# Fitting a minibinder to a DUF3365 domain

How do you cover a surface that is both oily and charged? At this site on a DUF3365 domain-containing protein from Myxococcia, leucines and valines lie among lysines, arginines and loops with exposed backbone. A binder has to bury the hydrocarbon while giving the polar groups something in exchange for the water they lose.

Here is the target: MNEAKWKAAGAEAVLPLKKSLKGALVSGLENGPVAAVSTCQVEAPKLADEASAGGVTVGRSSRKLRNPSNAAKSWMQPILDVYETDPERREPAVVAIDKNTVGYAEPIFMQPLCVTCHGANLPPDLQTKLDELYPTDQATGYAAGDFRGIFWAELPRN

And here is our starting binder, with 69 residues and three helices: GFSFNFNFFLYYSPFFTKEEIKEIYRKLKRYAKRYFKDKGIDLSEEEIEEEVDEMMFLLFALFERVVLQ

This is the structural model for those sequences.
């Protein structure tokens, strides 16, 4: 299997989903950061469906689930294992899912935030959302470069 | 407007381009000014910019959760 060819095809396949998620986030900013995130969260499944065309499916997945529809498929599990255990593994991965389909995954790494380092002048709805996503006992425990999940594509071999 | 915190957000969020970060900052600043005015809280330009920097920081923390989930 030509890894460079499939990595390029995979990166191109996920790019529209990434762009549309950013667009949803930006469009929601008119009503503040919580509304922007909520817009992106609500729209994400539809945007993934819209980015899937021509036998190509795209999405995002992780093991730290809030939405069961983002559950990692079986072909992704060994890839997630590598990203979770080796913080220096930053390259995308490609695998043969079967004789007709190639799986592409690229990792999402984000720097942790120290939420307790920020003042009390946050809008109340933002503070509530942060408390839901980053309970006080977890907000100071993030490490730099923590793995968060993957963008993925399933690419026909045609 | 764009300071060390702007570069900090670029480092924390490689998903976004520099131009996208600038756009997000402008929109959050506009929101912050409206929010504090509606609350009757009179902040200086510098204080508004500090609030916007914190909002940027927290926005990307929230987006991280949405993107991963």
């Amino acid at each position: 299997m030509n890894e460079a060819k499939w990595k390029a095809a995979g990166a191109e396949a996920v790019l529209p989903l990434k762009k549309s998620l950013k667009g949803a986030l930006v469009s929601g900013l008119e009503n503040g950061p919580v509304a922007a995130v909520s817009t992106c969260q609500v729209e994400a499944p539809k945007l993934a469906d819209e980015a899937s065309a021509g036998g190509v499916t795209v999405g995002r997945s992780s093991r730290k689930l809030r939405n069961p529809s983002n559950a990692a498929k079986s072909w992704m599990q060994p890839i997630l294992d590598v990203y979770e255990t080796d913080p220096e593994r930053r390259e995308p991965a490609v695998v043969a899912i079967d004789k007709n389909t190639v799986g592409y995954a690229e990792p999402i790494f984000m720097q942790p935030l120290c939420v307790t380092c920020h003042g009390a002048n946050l809008p109340p709805d933002l503070q509530t959302k942060l408390d839901e996503l980053y309970p006080t006992d977890q907000a100071t425990g993030y490490a730099a470069g923590d793995f968060r999940g993957i963008f993925w594509a399933e690419l026909p071999r045609n | 407007g764009f300071s060390f915190n702007f570069n900090f957000f670029l480092y924390y969020s490689p998903f976004f381009t520099k131009e996208e970060i600038k756009e997000i900052y402008r929109k959050l600043k506009r929101y912050a000014k409206r929010y504090f005015k509606d609350k009757g809280i009179d902040l200086s330009e510098e204080e508004i910019e500090e609030e916007v920097d914190e909002m940027m920081f927290l926005l990307f923390a929230l987006f991280e959760r949405v993107v991963l989930q």

Every structure and outcome we discuss is a model's prediction, with no laboratory measurement behind it. Each mutant is built on the best design so far and compared with it.

## Aromatic side chains across the site

When Tyr12Asn/Phe63Trp is applied, contact with the target should weaken. The binder's Tyr12, in the first helix, rests on target Gln111 and Pro112, whereas the smaller asparagine finds no lasting partner. In the third helix, Trp63 meets the same target residues as phenylalanine, Leu25 and Cys40. Binder Glu64 also trades its salt bridge with target Arg148 for contact with Gln111. Either replacement could be responsible, and we keep neither.

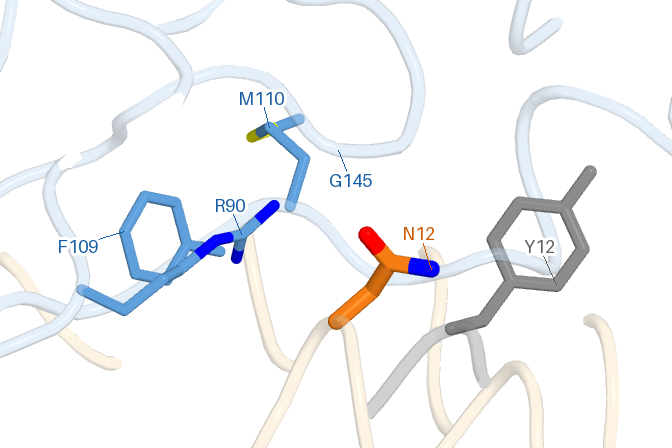
Tyr12Asn near target Phe109 and Met110, with the old binder laid onto the new pose, the old side chain gray, the new one orange and target residues blue. These views use one predicted model apiece and draw its polar contacts as dashes; the text goes by what most predictions agree on, which may be fewer bonds.

For Glu20Lys/Tyr31His, the model predicts greatly impaired binding. Both positions lie in the second helix, where Glu20 forms a salt bridge with target Lys22 and Tyr31 covers target Asn31, Gly32 and Pro33. The mutant cannot be placed reliably, so we have no new contacts to read. Charge repulsion and a smaller ring are both plausible causes.

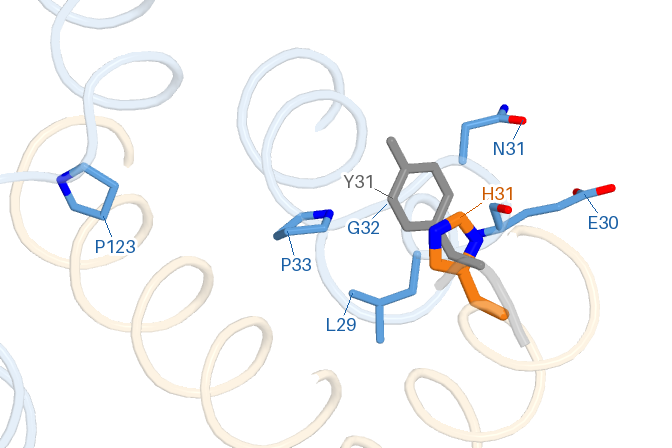
Tyr31His beside target Asn31, Gly32 and Pro33.

Leu58Phe/Ala61Leu is expected to leave us with an equally good binder. In the third helix, Phe58 keeps leucine's contacts with target Val115, Leu122, Leu126 and Leu130 and adds His118. Leu61 still touches target Tyr134 but loses alanine's backbone hydrogen bond to it. The extra bulk seems to fit without helping, so we stay with the starting design.

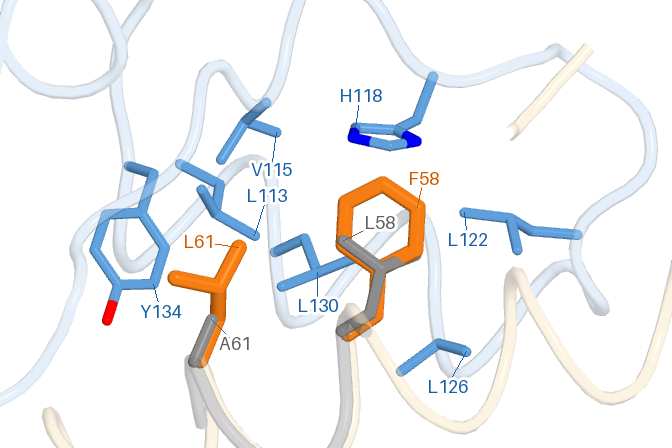
Leu58Phe/Ala61Leu among target His118, Leu122, Leu126, Leu130 and Tyr134.

With Tyr11Trp/Val66Phe present, the binder's predicted hold stays about the same. In the first helix, Trp11 gives up tyrosine's hydrogen bond to target Gln111, remains against that residue and reaches Leu113. Late in the third helix, Phe66 leaves valine's partners, target Val37 and Gln41, for Leu133. These exchanges may simply cancel, and we take up neither.

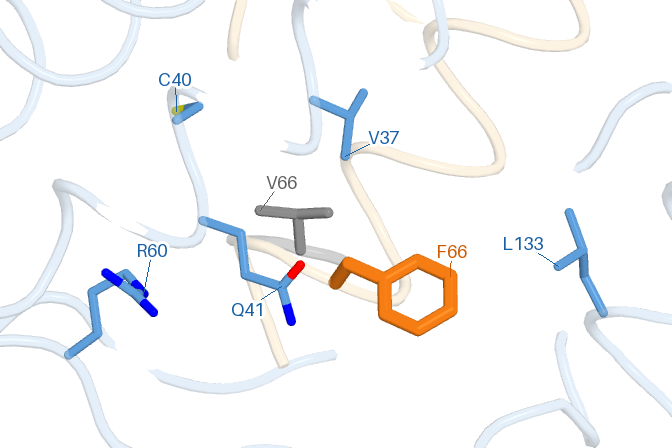
Val66Phe near target Val37, Gln41 and Leu133.

Set against the best design so far, Phe63Met is predicted to bind less well. The binder's phenylalanine spans target Leu25 and Cys40, while methionine retains only Leu25. Two other contacts disappear, from binder Tyr12 to target Gln111 and from binder Glu23 to target Val26. Both side chains are hydrophobic, so I infer that shape matters here, with a rigid ring fitting better than a flexible chain.

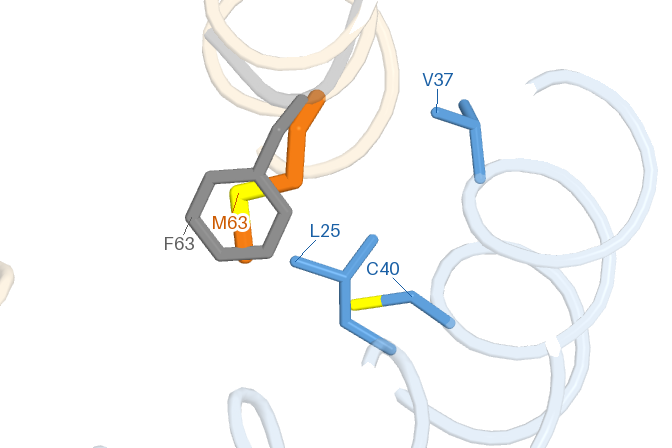
Phe63Met beside target Leu25, Val37 and Cys40.

When we apply Tyr12Trp/Arg30Lys, contact should persist essentially unchanged. Binder Trp12 keeps target Gln111 and exchanges Pro112 for Met110 and Leu113. In the second helix, Arg30 only grazes target Glu30, and lysine makes no consistent contact. This target loop appears to accept either aromatic ring, but we have no gain to carry forward.

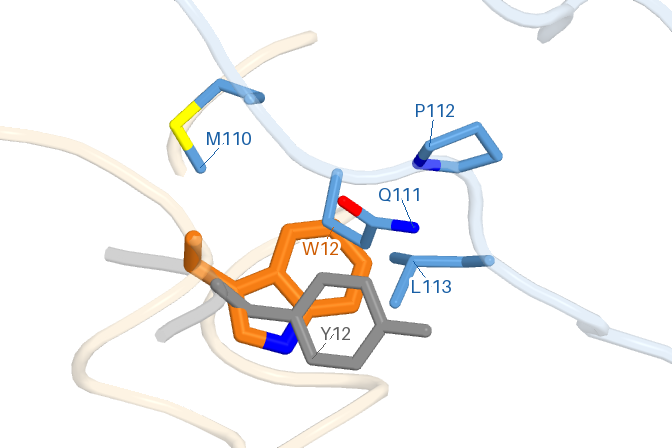
Tyr12Trp along target Met110, Gln111, Pro112 and Leu113.

## The polar edges and their neighbors

The model's answer for Glu54Ser is unaltered binding. This third-helix glutamate lies against target His118 and hydrogen-bonds to the backbone of Gly119. Serine keeps the histidine contact and drops the bond. An exposed hydrogen bond may be worth little, since water can stand in for it. Glu54 stays.

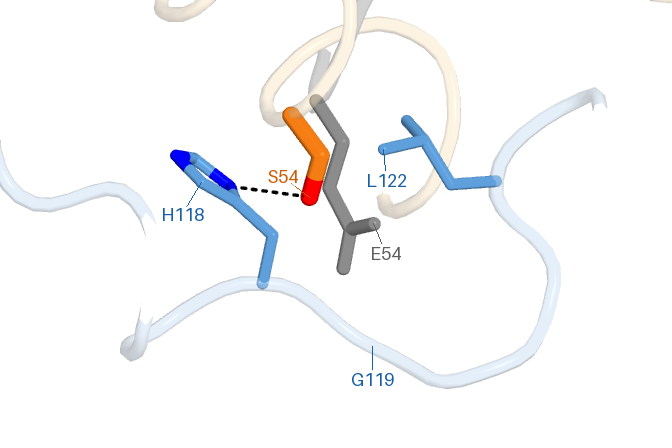
Glu54Ser near target His118, Gly119 and Leu122.

Glu51Asp/Phe63Trp leaves the binder weaker in the prediction. Glu51, in the third helix, hydrogen-bonds to target Asn121, but aspartate, one carbon shorter, only brushes Ala120 and Asn121. Trp63 again finds just the partners phenylalanine had. Both mutants carrying this tryptophan lose ground, which suggests a poorer fit, although it is never tested alone.

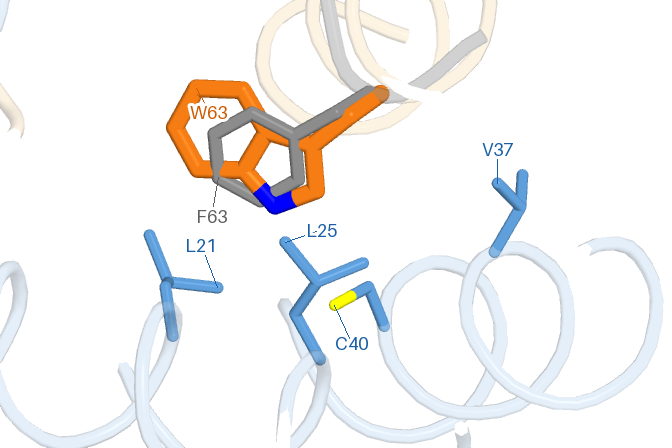
Phe63Trp among target Leu21, Leu25, Val37 and Cys40.

Provided Tyr31Leu/Glu51Asp is present, the modelled hold loosens sharply. No dependable arrangement emerges to show what becomes of binder Tyr31's contacts around target Gly32, or of Glu51's bond to target Asn121. Glu51Asp has just appeared in a milder loss, so suspicion falls on position 31, where branched leucine may be a poor substitute for a flat ring.

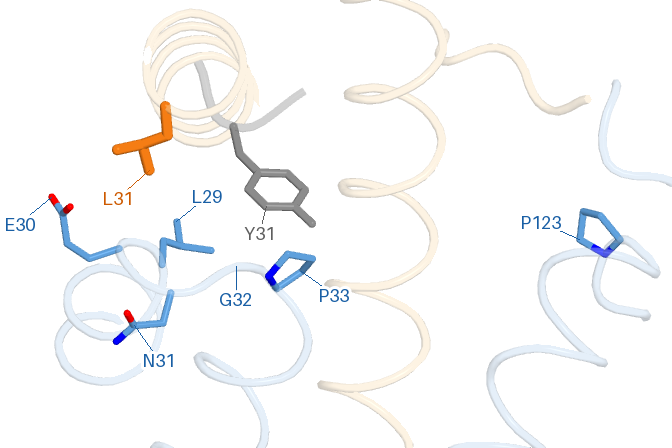
Tyr31Leu beside target Asn31, Gly32 and Pro33.

We compare Asn7Glu/Glu64Gln with the best design so far, and its computed binding is superior. Position 7, in the first helix, has no persistent target contact before or after. In the third helix, Gln64 keeps target Met110, gives up the salt bridge with Arg148 and hydrogen-bonds to the backbone of Gln111. A neutral amide may be easier than a carboxylate to bury beside methionine. We cannot separate the replacements, and both go forward in our new best design so far.

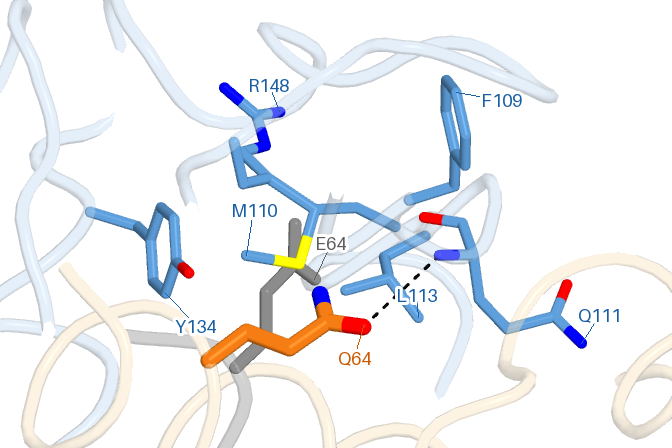
Glu64Gln near target Met110, Gln111 and Arg148.

Apply Glu20Asn/Tyr31Leu to that design, and contact should weaken severely. Neutral Asn20 cannot form the salt bridge to target Lys22, and Leu31 lacks the ring that covers the target's Gly32 turn. Again the model cannot settle on a placement. Every mutant lacking Tyr31 behaves this way, which implicates the tyrosine, though each also carries another replacement.

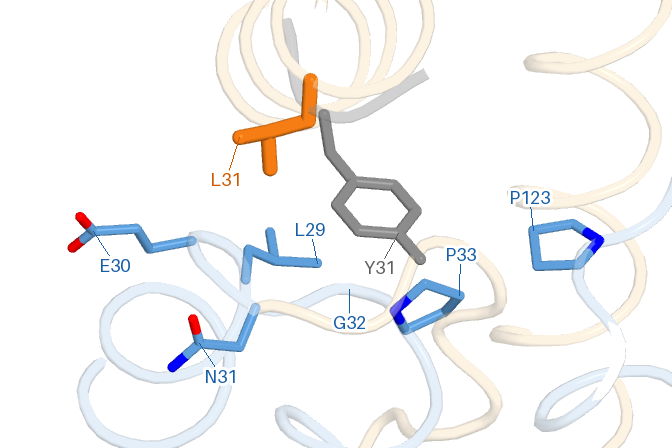
Tyr31Leu near target Asn31, Gly32 and Pro33, with the mutant laid onto the earlier design's pose.

For Asn5Asp, the model reports no real change in binding. The position sits in a loop near the binder's amino terminus, and neither residue stays in touch with the target. The added charge presumably faces water, and we retain asparagine.

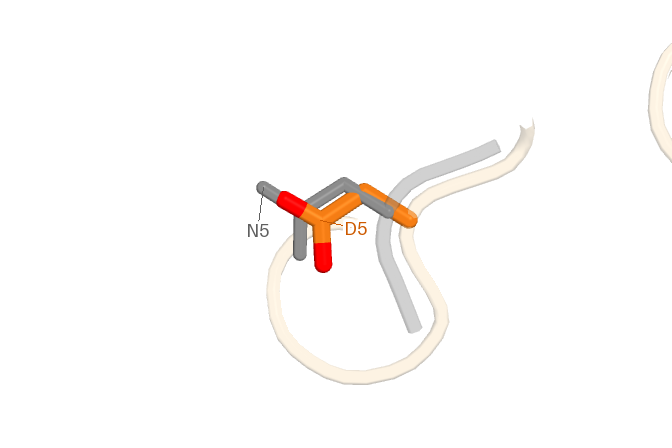
Asn5Asp, with no target residue close enough to be drawn.

## The third helix's tip and the flank around target Lys22

Val67Phe is predicted to make a weaker binder. Valine, near the tip of the third helix, touches target Cys40. Phenylalanine instead reaches target Leu21, Arg60, Ile108 and Phe151, and its backbone hydrogen-bonds to Arg60. Meanwhile binder Leu68 loses its own backbone bond to Arg60, and binder Tyr35 leaves target Pro124. The ring may disturb how the helix sits, so a longer list of contacts need not mean a better fit.

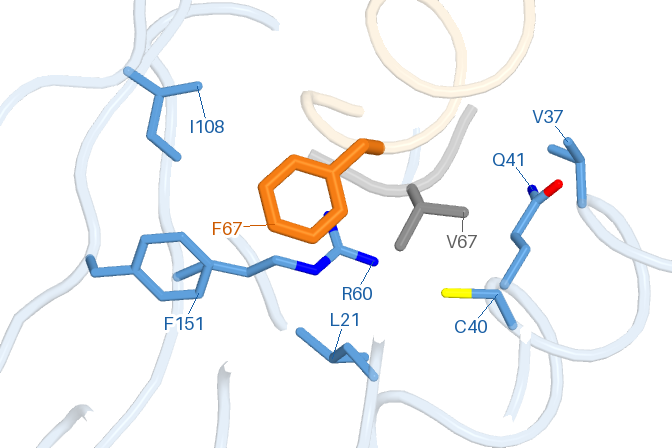
Val67Phe among target Leu21, Cys40, Arg60, Ile108 and Phe151.

With Phe9His/Phe15Pro in place, the binder's hold is expected to loosen. Neither residue at position 9, in the first helix, makes sustained contact. Phe15, in the following loop, nestles against target Lys18, Lys22 and Phe151, and proline retains only the backbone hydrogen bond to Lys22. Lysine's long hydrocarbon stem is a good surface for a ring, so the lost packing is a likely cause, though His9 may contribute.

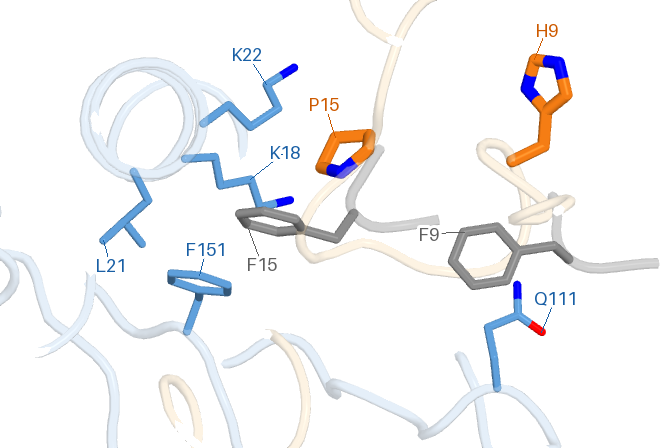
Phe9His/Phe15Pro with target Lys18, Lys22, Gln111 and Phe151.

Next to the best design so far, Lys27Arg is indistinguishable in predicted binding. Both side chains lie across target Val26 and Leu29 from the second helix. The useful part is probably the hydrocarbon stem, which both provide. We keep lysine.

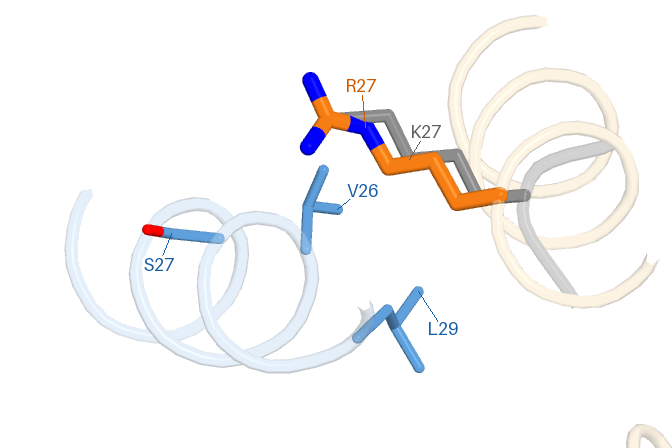
Lys27Arg beside target Val26 and Leu29.

When Glu54Gln/Arg65Phe is applied, contact should weaken. Binder Gln54 stays on target His118 but loses the bond to Gly119. Further along the third helix, Phe65 preserves arginine's packing on target Leu133 and Tyr134 but cannot hydrogen-bond to the Leu133 backbone. Since Glu54Ser sheds the Gly119 bond without penalty, I suspect position 65, though this pair cannot prove it.

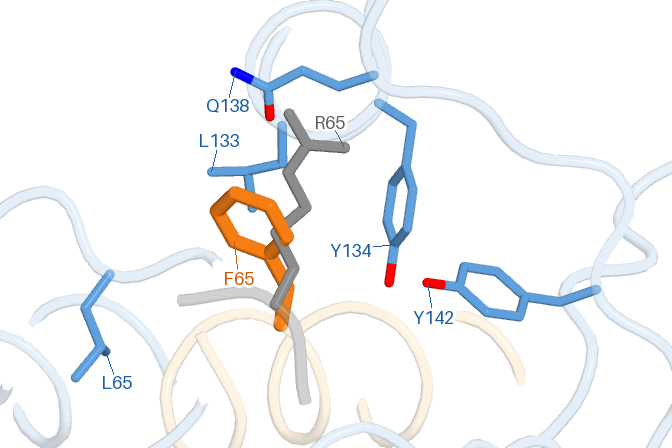
Arg65Phe near target Leu133, Tyr134 and Tyr142.

For Val66Glu, the model predicts improved binding. The binder's glutamate keeps valine's contact with target Val37, leaves Gln41, and adds a salt bridge with target Arg66 and a backbone hydrogen bond to target Asn67. Its stem can pack while its tip pairs with a charge, something neither valine nor phenylalanine offers. The whole binder also shifts: its Phe9 reaches target Pro112 and its Ser13 meets Met110 and Gln111, while contacts with Pro124 and Val115 lapse. The gain may therefore come partly from the new seating. We keep this replacement.

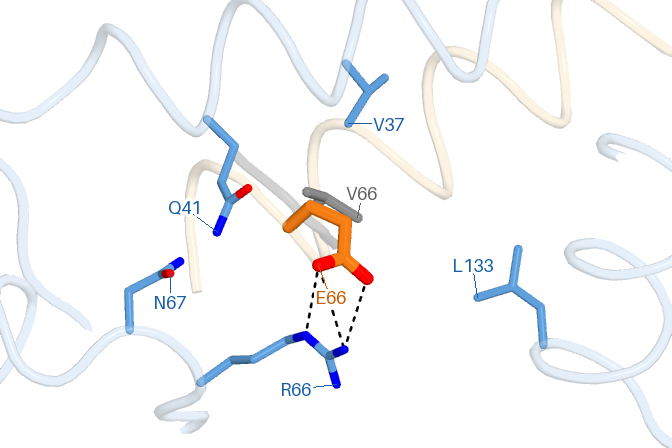
Val66Glu near target Val37, Arg66 and Asn67.

## The interface as a whole

The best design overall carries Asn7Glu/Glu64Gln/Val66Glu. It is predicted to bind far better than the starting design, and the model is confident about its interface.

Its sequence is: GFSFNFEFFLYYSPFFTKEEIKEIYRKLKRYAKRYFKDKGIDLSEEEIEEEVDEMMFLLFALFQREVLQ

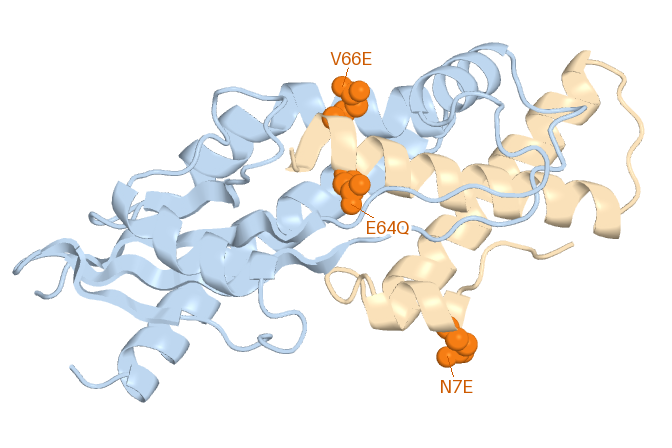
The final complex, with the target pale blue, the binder pale orange and the side chains that differ from the start as orange spheres.

So what does this target want? The predictions favor a hydrophobic center, with binder Leu58, Leu59 and Leu62 covering the target's nonpolar helical surfaces and Phe63 spanning target Leu25 and Cys40. They also favor rings at binder positions 15 and 31, against the target's lysine stems and its Gly32 turn, although that evidence comes from paired replacements.

Around this center, the predictions favor glutamate at binder position 66, facing target Arg66. With less certainty, they support glutamine at 64, arginine at 65, and glutamates at 20 and 51, facing target Lys22 and Asn121. Binder positions 5, 27 and 54 tolerate the replacements tried.

The things to avoid, by these predictions, are losing Tyr31, stripping the ring from position 15, putting methionine or probably tryptophan at 63, and enlarging Val67 to phenylalanine. Extra aromatic bulk brings no predicted gain in these mutants, and matching each side chain to the shape and charge beside it looks the better guide.